Scientist: The target is an ATP-binding protein from Streptomyces, with the sequence MLVRNRRSANWSLEAAVWSPKKACSNVVRQLHDWGYREADQAAGDLTEALVRATVADGGRRVSLHLADQNRQALIVALSHRPGLAVADTAVLAELTSLGAVSCGTDTAEDGRRIWAVLDL

The starting minibinder is QDLRRDADRQVTERIRGYTFTLAELKRQNLYFLIIRDDDRGSTRQYLFRPDRLEQTMEAVATQFDRENRRRFRDDRRDARAFFRELAREFRRAR

Backbone model:
Amino acid sequence: MLVRNRRSANWSLEAAVWSPKKACSNVVRQLHDWGYREADQAAGDLTEALVRATVADGGRRVSLHLADQNRQALIVALSHRPGLAVADTAVLAELTSLGAVSCGTDTAEDGRRIWAVLDL
Amino acid sequence: QDLRRDADRQVTERIRGYTFTLAELKRQNLYFLIIRDDDRGSTRQYLFRPDRLEQTMEAVATQFDRENRRRFRDDRRDARAFFRELAREFRRAR
Repeated sequence: MLVRNRRSANWSLEAAVWSPKKACSNVVRQLHDWGYREADQAAGDLTEALVRATVADGGRRVSLHLADQNRQALIVALSHRPGLAVADTAVLAELTSLGAVSCGTDTAEDGRRIWAVLDL
Repeated sequence: QDLRRDADRQVTERIRGYTFTLAELKRQNLYFLIIRDDDRGSTRQYLFRPDRLEQTMEAVATQFDRENRRRFRDDRRDARAFFRELAREFRRAR
């Protein structure tokens, strides 16, 4: 078994009101291409919440990353808005209510990242 | 949106300019981990199910090793050992 065989996909989206739905479609389609067909609702909901929060950060772009490792999906959104404080935890509670087994935020030089892990 | 306010218990540890707080939110059945880089003033936050404590600590340790190799070179404990001990202490403090 190849333990380090990870699959991933990346998208760059405008930070716009339609971006959460577009991101949801991208992630669900990618999971289907990888053979995961029972995670549509949870993965879609998590992606929308992540991207909605990231659009609200106020940058011009959203970078979205999806990775599969050992049948766990990692979904990451980066706002490209530097200087944001990482004090708001409301999105984390929402992510766990939508099915994330873990989630978090941190601050990078180029913006705030928000991520969620979903069992596939 | 103040998850620390609802914490039923917590453990705080410091190492090489970082402050780590791991908290239990019994009503929500969740654990909350805050990592503050005291030198840079940045913060990372993790919210996860209690049965994922060890998995989360492993992931945090791995990320910490990539980002802080120079800082831990002179430390007698590696990041994995530190986070494993934090989890063990948290489990025992119930």

All structures and binding changes here are computed, and none is confirmed by measurement.

Binder Leu30 rests against target Thr96. Is Leu30→Gln likely to strengthen binding?

Colleague: No, it is predicted to be neutral, so the starting design remains the incumbent. Gln30 still meets Thr96, whose methyl and hydroxyl groups may suit either a greasy or a polar neighbour.

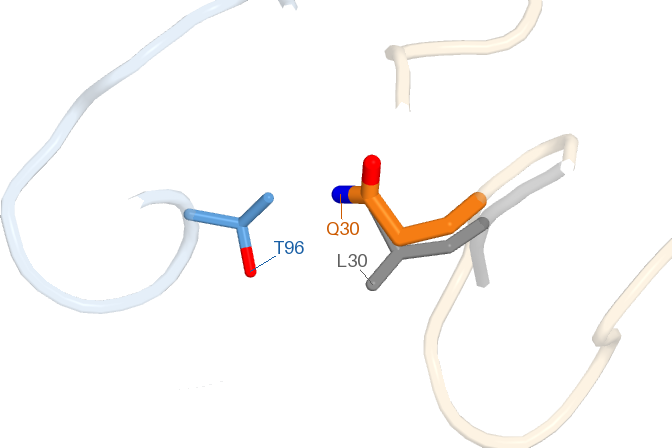
Leu30→Gln beside Thr96, with the old side chain gray, the new one orange and the target blue. These views use one predicted model apiece and draw its polar contacts as dashes; only those that persist from model to model count as bonds in the text.

Scientist: Ala87, in a binder helix, has no lasting target contact. Would you agree that Ala87→Leu makes a better binder?

Colleague: I disagree; the prediction is about equal, and the swap is dropped. Leucine makes no stable contact either, so its extra bulk apparently has nothing to bury against.

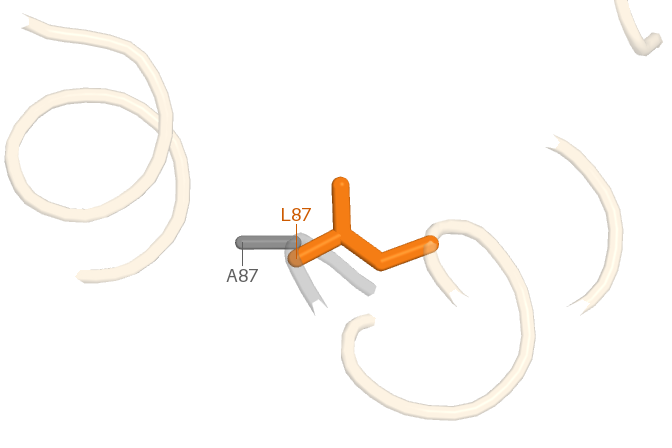
Ala87→Leu, with no target residue close enough to draw.

Scientist: Binder Phe32 grazes target Thr89 and Leu92, and binder Thr43 grazes target Thr105 to Thr107. Binder Gln45 shares backbone hydrogen bonding with target Thr105, and binder Phe48 lies against target Ser102. Is Phe32→Leu + Thr43→Val + Gln45→Gly + Phe48→Trp deleterious?

Colleague: Yes, severely in the prediction, which finds no reliable binding arrangement. Flexible glycine could loosen the binder strand that pairs with the target, but no swap can be blamed individually.

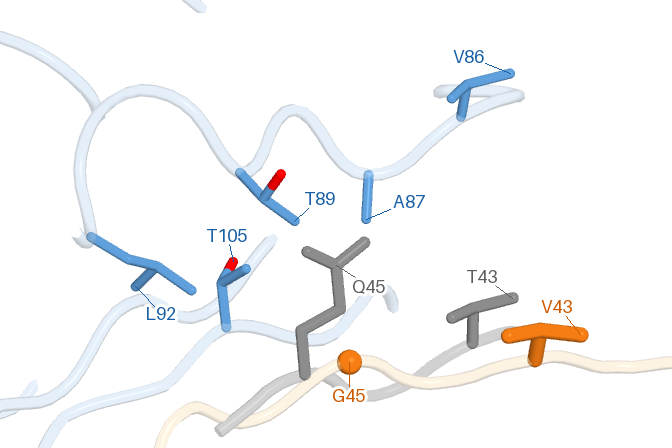
Gln45→Gly and Thr43→Val near target Val86, Leu92 and Thr105.

Scientist: Binder Gln1 hydrogen-bonds through backbone to target Thr89 and touches target Ala90. Binder Arg44 lies against target Asp106, while binder Thr62 has no regular partner. Could Gln1→Ser + Phe32→Leu + Arg44→Ser + Thr62→Asp boost predicted binding?

Colleague: No, it is predicted to reduce binding. Ser1 keeps the hydrogen bond but leaves Ala90, Leu32 has no lasting contact, and Ser44 still meets Asp106. Binder Asp62 brushes target Arg4, and binder Ala59 reaches target Leu2. Losing a positive charge beside Asp106 may contribute.

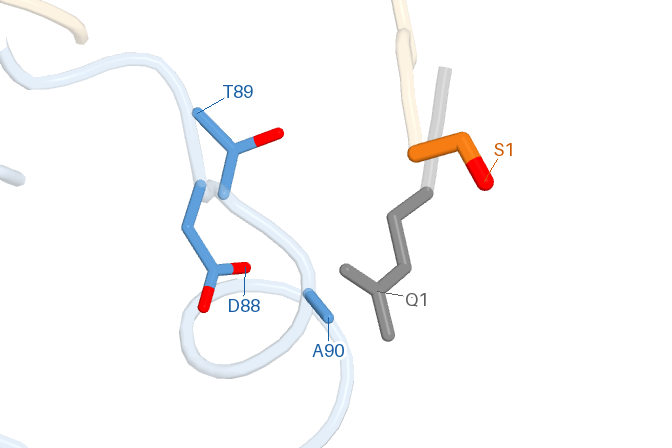
Gln1→Ser near target Asp88, Thr89 and Ala90.

Scientist: Binder Arg49, in the loop after the pairing strand, leans on target Val101 and hydrogen-bonds to it backbone to backbone. Does Arg49→Asn improve recognition?

Colleague: No, predicted recognition worsens sharply, and the complex becomes uncertain. Asparagine may be too short to cover the valine as arginine's long hydrocarbon stem does.

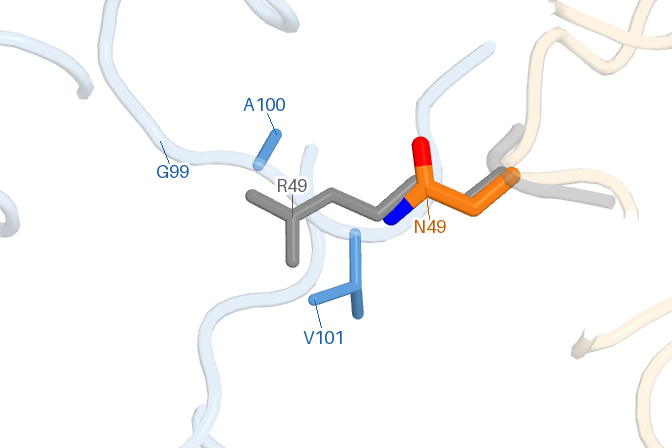
Arg49→Asn near target Gly99, Ala100 and Val101.

Scientist: Binder Gln45 pairs with the backbone of target Thr105. Is Gln45→Thr expected to increase affinity?

Colleague: No, a decrease is expected. Thr45 keeps the pairing and reaches target Leu92, but binder Gln55 loses its hydrogen bond to target Gln72. Threonine generally suits strands, yet here its new contact may not repay that loss.

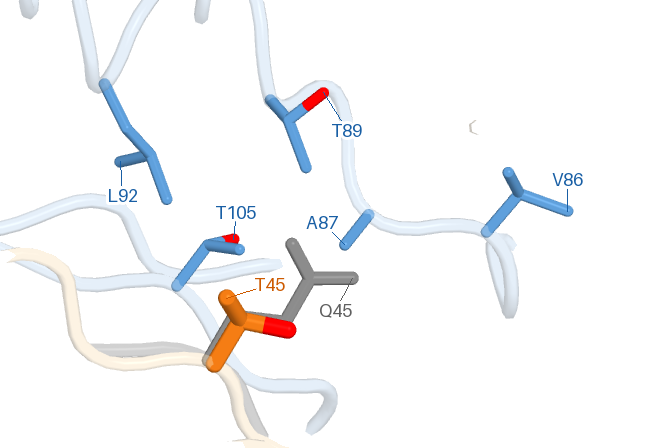
Gln45→Thr near target Val86, Leu92 and Thr105.

Scientist: Back to binder Leu30, against target Thr96. Is Leu30→Phe likely to strengthen binding?

Colleague: No, it is predicted to weaken it. The ring still touches Thr96, while binder Thr43 gains target Val86 and binder Leu47 gains target Cys103. But binder Arg49 loses its hold on target Val101, and the Gln55 bond to target Gln72 goes. The rigid ring may shift the binder in a way flexible glutamine does not.

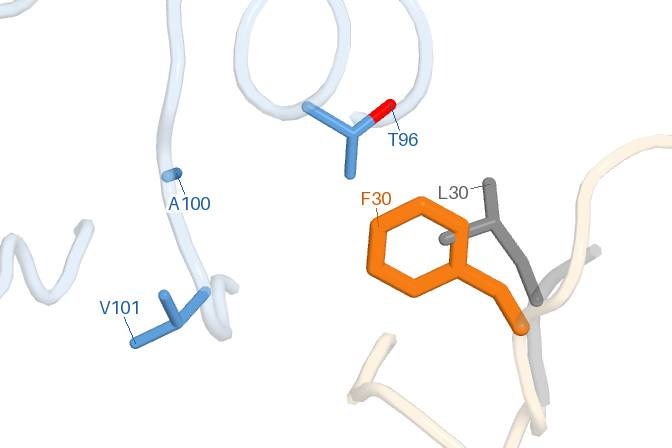
Leu30→Phe near target Thr96, Ala100 and Val101.

Scientist: Binder Leu3 rests on target Thr89, and binder Gln63 skims target Asp106. With Thr43 near target Thr105 and Arg49 on target Val101, would you agree that Leu3→Ser + Thr43→Asn + Arg49→Tyr + Gln63→Lys beats the incumbent?

Colleague: I disagree; it is predicted to bind far worse, with no trustworthy placement. Removing Arg49 is a suspect, given the asparagine result, though the other swaps could matter too.

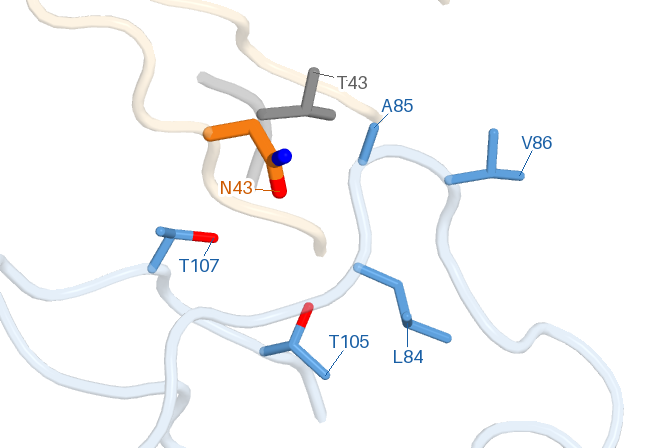
Thr43→Asn near target Val86, Thr105 and Thr107.

Scientist: Binder Gln1, Leu30 and Phe32 lie along the target helix bearing Thr89 and Thr96, and Gln45 pairs with target Thr105. Is Gln1→Thr + Leu30→Gln + Phe32→Met + Gln45→Asn deleterious?

Colleague: Yes, strongly so in the prediction, which settles on no clear complex. Leu30→Gln was neutral alone, pointing to the others or the combination. Asparagine's poor fit to strands is one possibility.

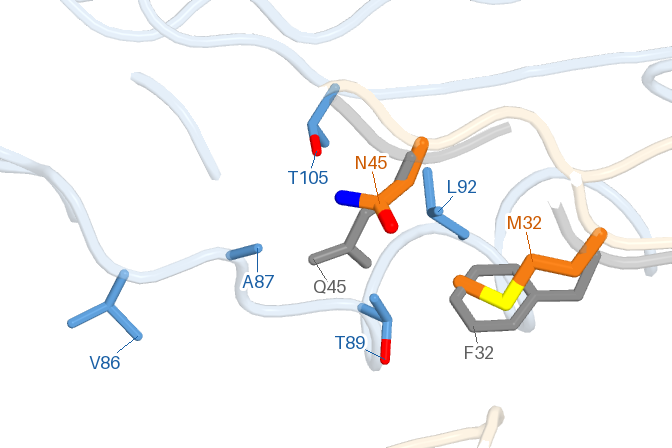
Gln45→Asn and Phe32→Met near target Val86, Thr89, Leu92 and Thr105.

Scientist: Binder Leu47 nestles against target Leu92 and Thr96 and pairs with the backbone of target Cys103. Could Gln1→Leu + Arg44→Lys + Leu47→Glu + Phe48→Tyr, which also alters the contacts with target Ala90, Asp106 and Ser102, boost predicted binding?

Colleague: No, it is expected to reduce binding greatly, leaving no dependable model of the complex. Burying glutamate's charge against Leu92 would be costly, although that swap is not isolated.

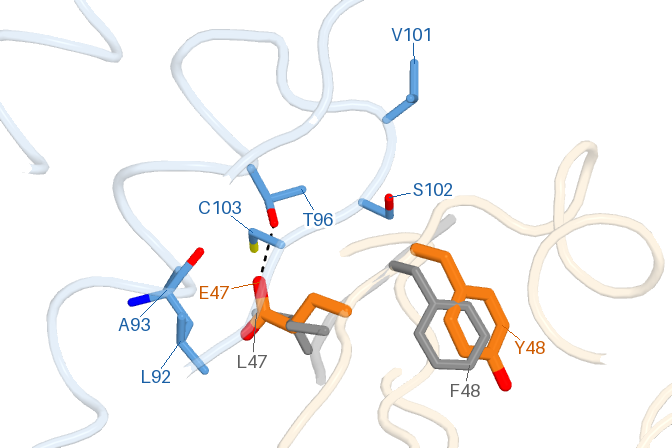
Leu47→Glu and Phe48→Tyr near target Leu92, Thr96, Ser102 and Cys103.

Scientist: Binder Arg52 touches target Val101 and forms a salt bridge with target Asp119. Does Leu3→Met + Leu30→Ile + Phe32→Met + Arg52→Phe, which also changes the residues facing the target helix, improve recognition?

Colleague: No, predicted recognition is much worse, and the binder's position is unresolved. Phenylalanine cannot form that salt bridge, which may be part of the reason.

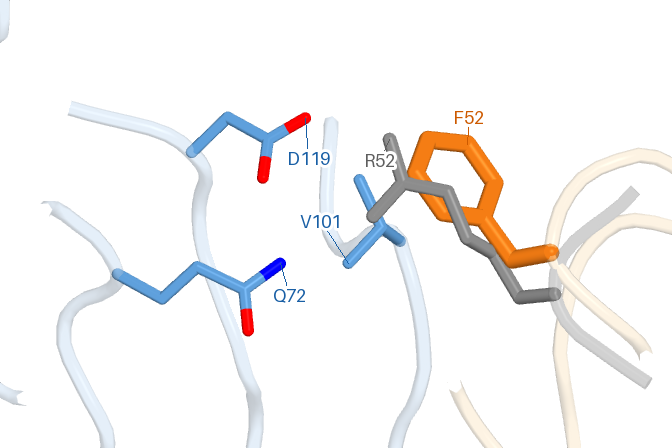
Arg52→Phe near target Gln72, Val101 and Asp119.

Scientist: Binder Gln45 again, paired with target Thr105. Is Gln45→Ile expected to increase affinity?

Colleague: Yes, a large increase is expected, and this becomes the incumbent. Ile45 keeps the pairing and packs against target Val86 and Leu92. It is branched like threonine but larger and wholly nonpolar, so it probably fills this greasy patch better. The gain comes despite binder Gln1 losing its bond to target Thr89 and binder Arg44 nearing the like-charged target Arg113.

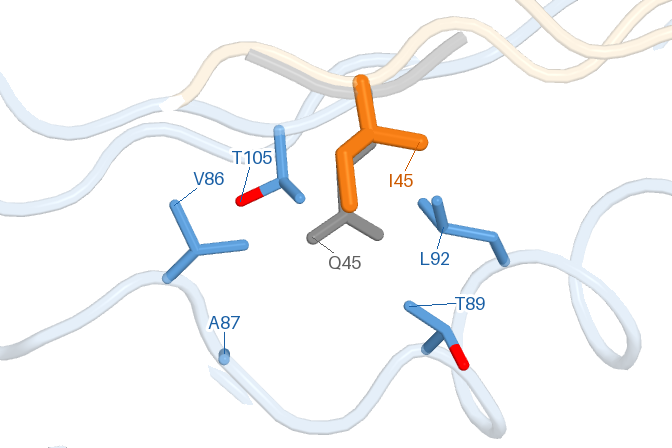
Gln45→Ile near target Val86, Leu92 and Thr105.

Scientist: With Ile45 carried forward, binder Arg49 still holds target Val101. Is Arg49→Asp likely to strengthen binding?

Colleague: No, it is predicted to weaken it a great deal. Asp49 only brushes Val101 and loses the backbone bond. Binder Ile45 adds packing on target Thr105, but binder Gln55 lets go of target Gln72. As with asparagine, a short polar side chain seems unable to secure this loop.

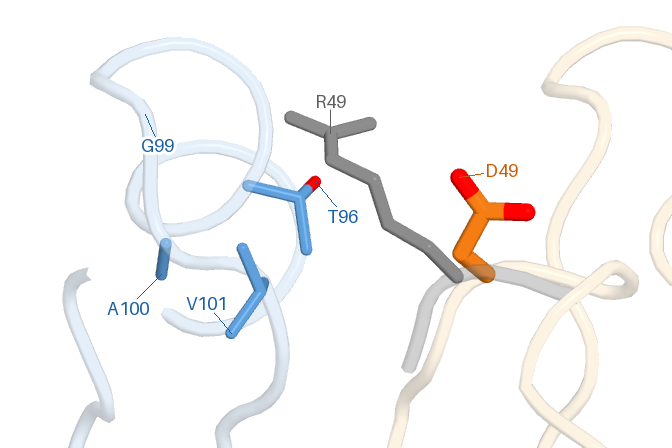
Arg49→Asp near target Thr96, Ala100 and Val101.

Scientist: Binder Arg4, Arg16 and Thr56 have no lasting target contacts, while Ile45 sits on target Val86 and Leu92. Would you agree that Arg4→Leu + Arg16→Asn + Ile45→Gln + Thr56→Ile is a better binder?

Colleague: I disagree; it is predicted about equal, so the incumbent stays. Gln45 leaves Leu92 but keeps Val86 and the pairing, adding a hydrogen bond to target Thr105. Binder Ile56 grazes target Ser102, and Gln1 regains target Thr89. Binder Arg44 loses both a salt bridge to target Asp106 and its closeness to target Arg113. The other swaps may offset the reversion, so isoleucine is not indispensable in every background.

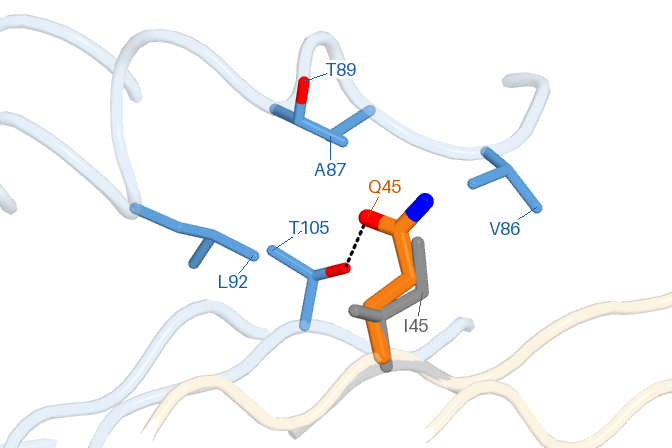
Ile45→Gln near target Val86, Leu92 and Thr105.

Scientist: In the incumbent, binder Arg44 lies against target Trp115 and bridges to target Asp106. Binder Leu3, Thr43 and Arg49 still meet target Thr89, Thr105 and Val101. Is Leu3→His + Thr43→Tyr + Arg44→Tyr + Arg49→Ser deleterious?

Colleague: Yes, the predicted damage is large, and no convincing complex emerges. Giving up the salt bridge while shortening residue 49 could explain it, but the effects cannot be separated.

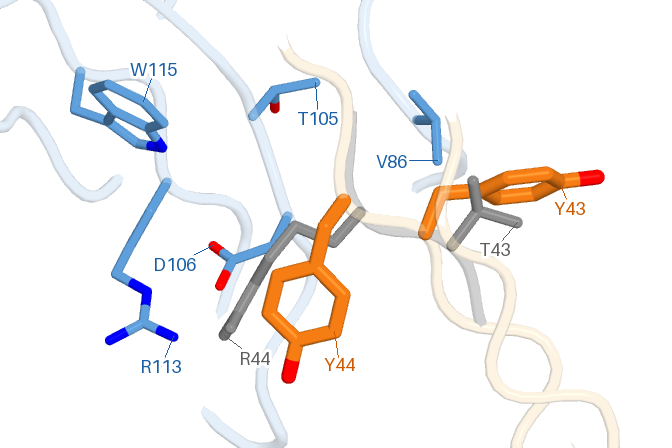
Thr43→Tyr and Arg44→Tyr near target Thr105, Asp106, Arg113 and Trp115.

Scientist: Binder Phe48, Arg49, Arg52 and Gln55 engage target Ser102, Val101, Asp119 and Gln72, respectively. Could Phe48→Met + Arg49→Val + Arg52→Trp + Gln55→His boost predicted binding?

Colleague: No, predicted binding drops drastically, and the binder cannot be placed reliably. Both loop arginines go at once, plausibly freeing this end of the interface.

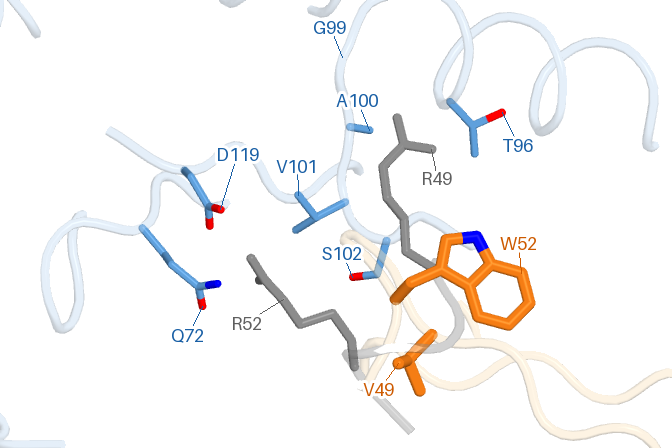
Arg52→Trp and Arg49→Val, laid onto the earlier design's pose, near target Gln72, Val101 and Asp119.

Scientist: Gln28, in a binder loop, has no persistent target contact. Does Gln28→Arg improve recognition?

Colleague: No, predicted recognition falls steeply, with no well-defined complex. The contacts do not explain this result.

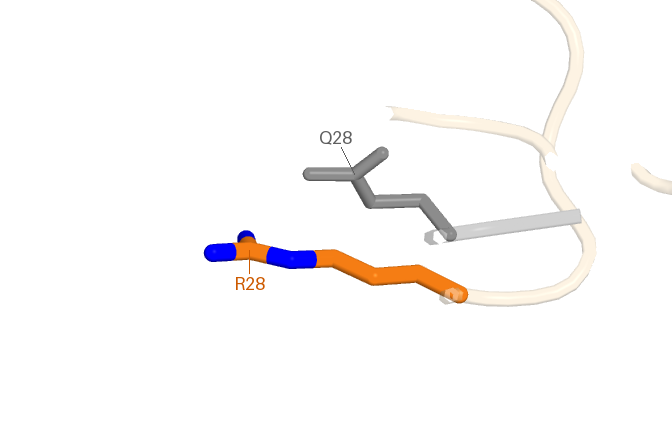
Gln28→Arg, with no target residue close enough to draw.

Scientist: Binder Gln1, Lys26, Leu53 and Ala59 all lack stable target contacts in the incumbent. Is Gln1→Ser + Lys26→Arg + Leu53→Ser + Ala59→Gln expected to increase affinity?

Colleague: Yes, an increase is expected, and this variant becomes the incumbent. Gln59 hydrogen-bonds to target Gln72, which alanine's side chain cannot do, and binder Leu47 gains target Ala93. Ser1, Arg26 and Ser53 make no lasting contacts. The new bond may help, but the credit belongs to the set.

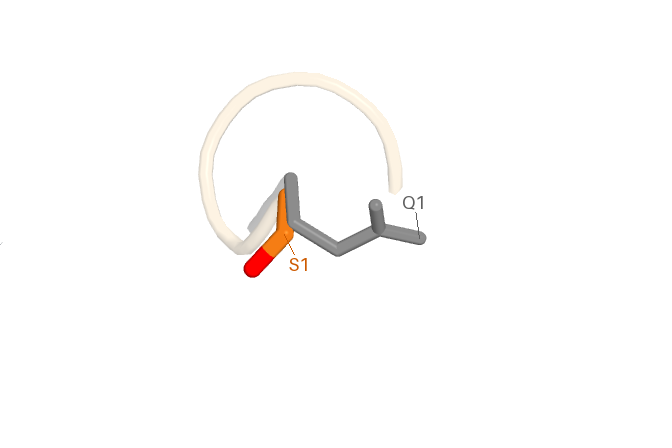
Gln1→Ser, with no target residue close enough to draw.

Scientist: Which design is best overall?

Colleague: That one, carrying Gln1→Ser + Lys26→Arg + Gln45→Ile + Leu53→Ser + Ala59→Gln. It has a confidently modelled interface and is predicted to bind far better than the start. Its sequence is SDLRRDADRQVTERIRGYTFTLAELRRQNLYFLIIRDDDRGSTRIYLFRPDRSEQTMEQVATQFDRENRRRFRDDRRDARAFFRELAREFRRAR

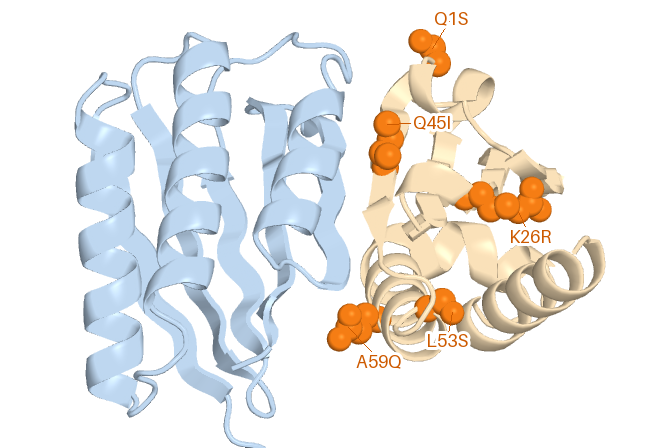
The final complex, with the target pale blue, the binder pale orange and side chains that differ from the start as orange spheres.

Scientist: What does this target want from a binder?

Colleague: The predictions favor a strand and adjoining loop whose backbone pairs with target Thr105, Cys103 and Val101 through binder positions 45, 47 and 49. On one face, they favor nonpolar side chains: Ile45 against target Val86 and Leu92, and Leu47 against target Leu92, Ala93 and Thr96. On the other, binder Tyr46 and Phe48 cover target Trp115 and Ser102, though neither was varied alone.

Long side chains are favored around that core: binder Arg49 on target Val101, Arg44 and Arg52 bridging to target Asp106 and Asp119, and a glutamine reaching target Gln72. Binder Leu3 rests on target Thr89, and position 30 tolerates leucine or glutamine beside target Thr96.

The single swaps argue against short polar residues at binder position 49, threonine at 45, phenylalanine at 30 and arginine at 28. Less firmly, because they came in combinations, the predictions discourage glycine or asparagine at 45, a charge at 47, and removing either salt bridge.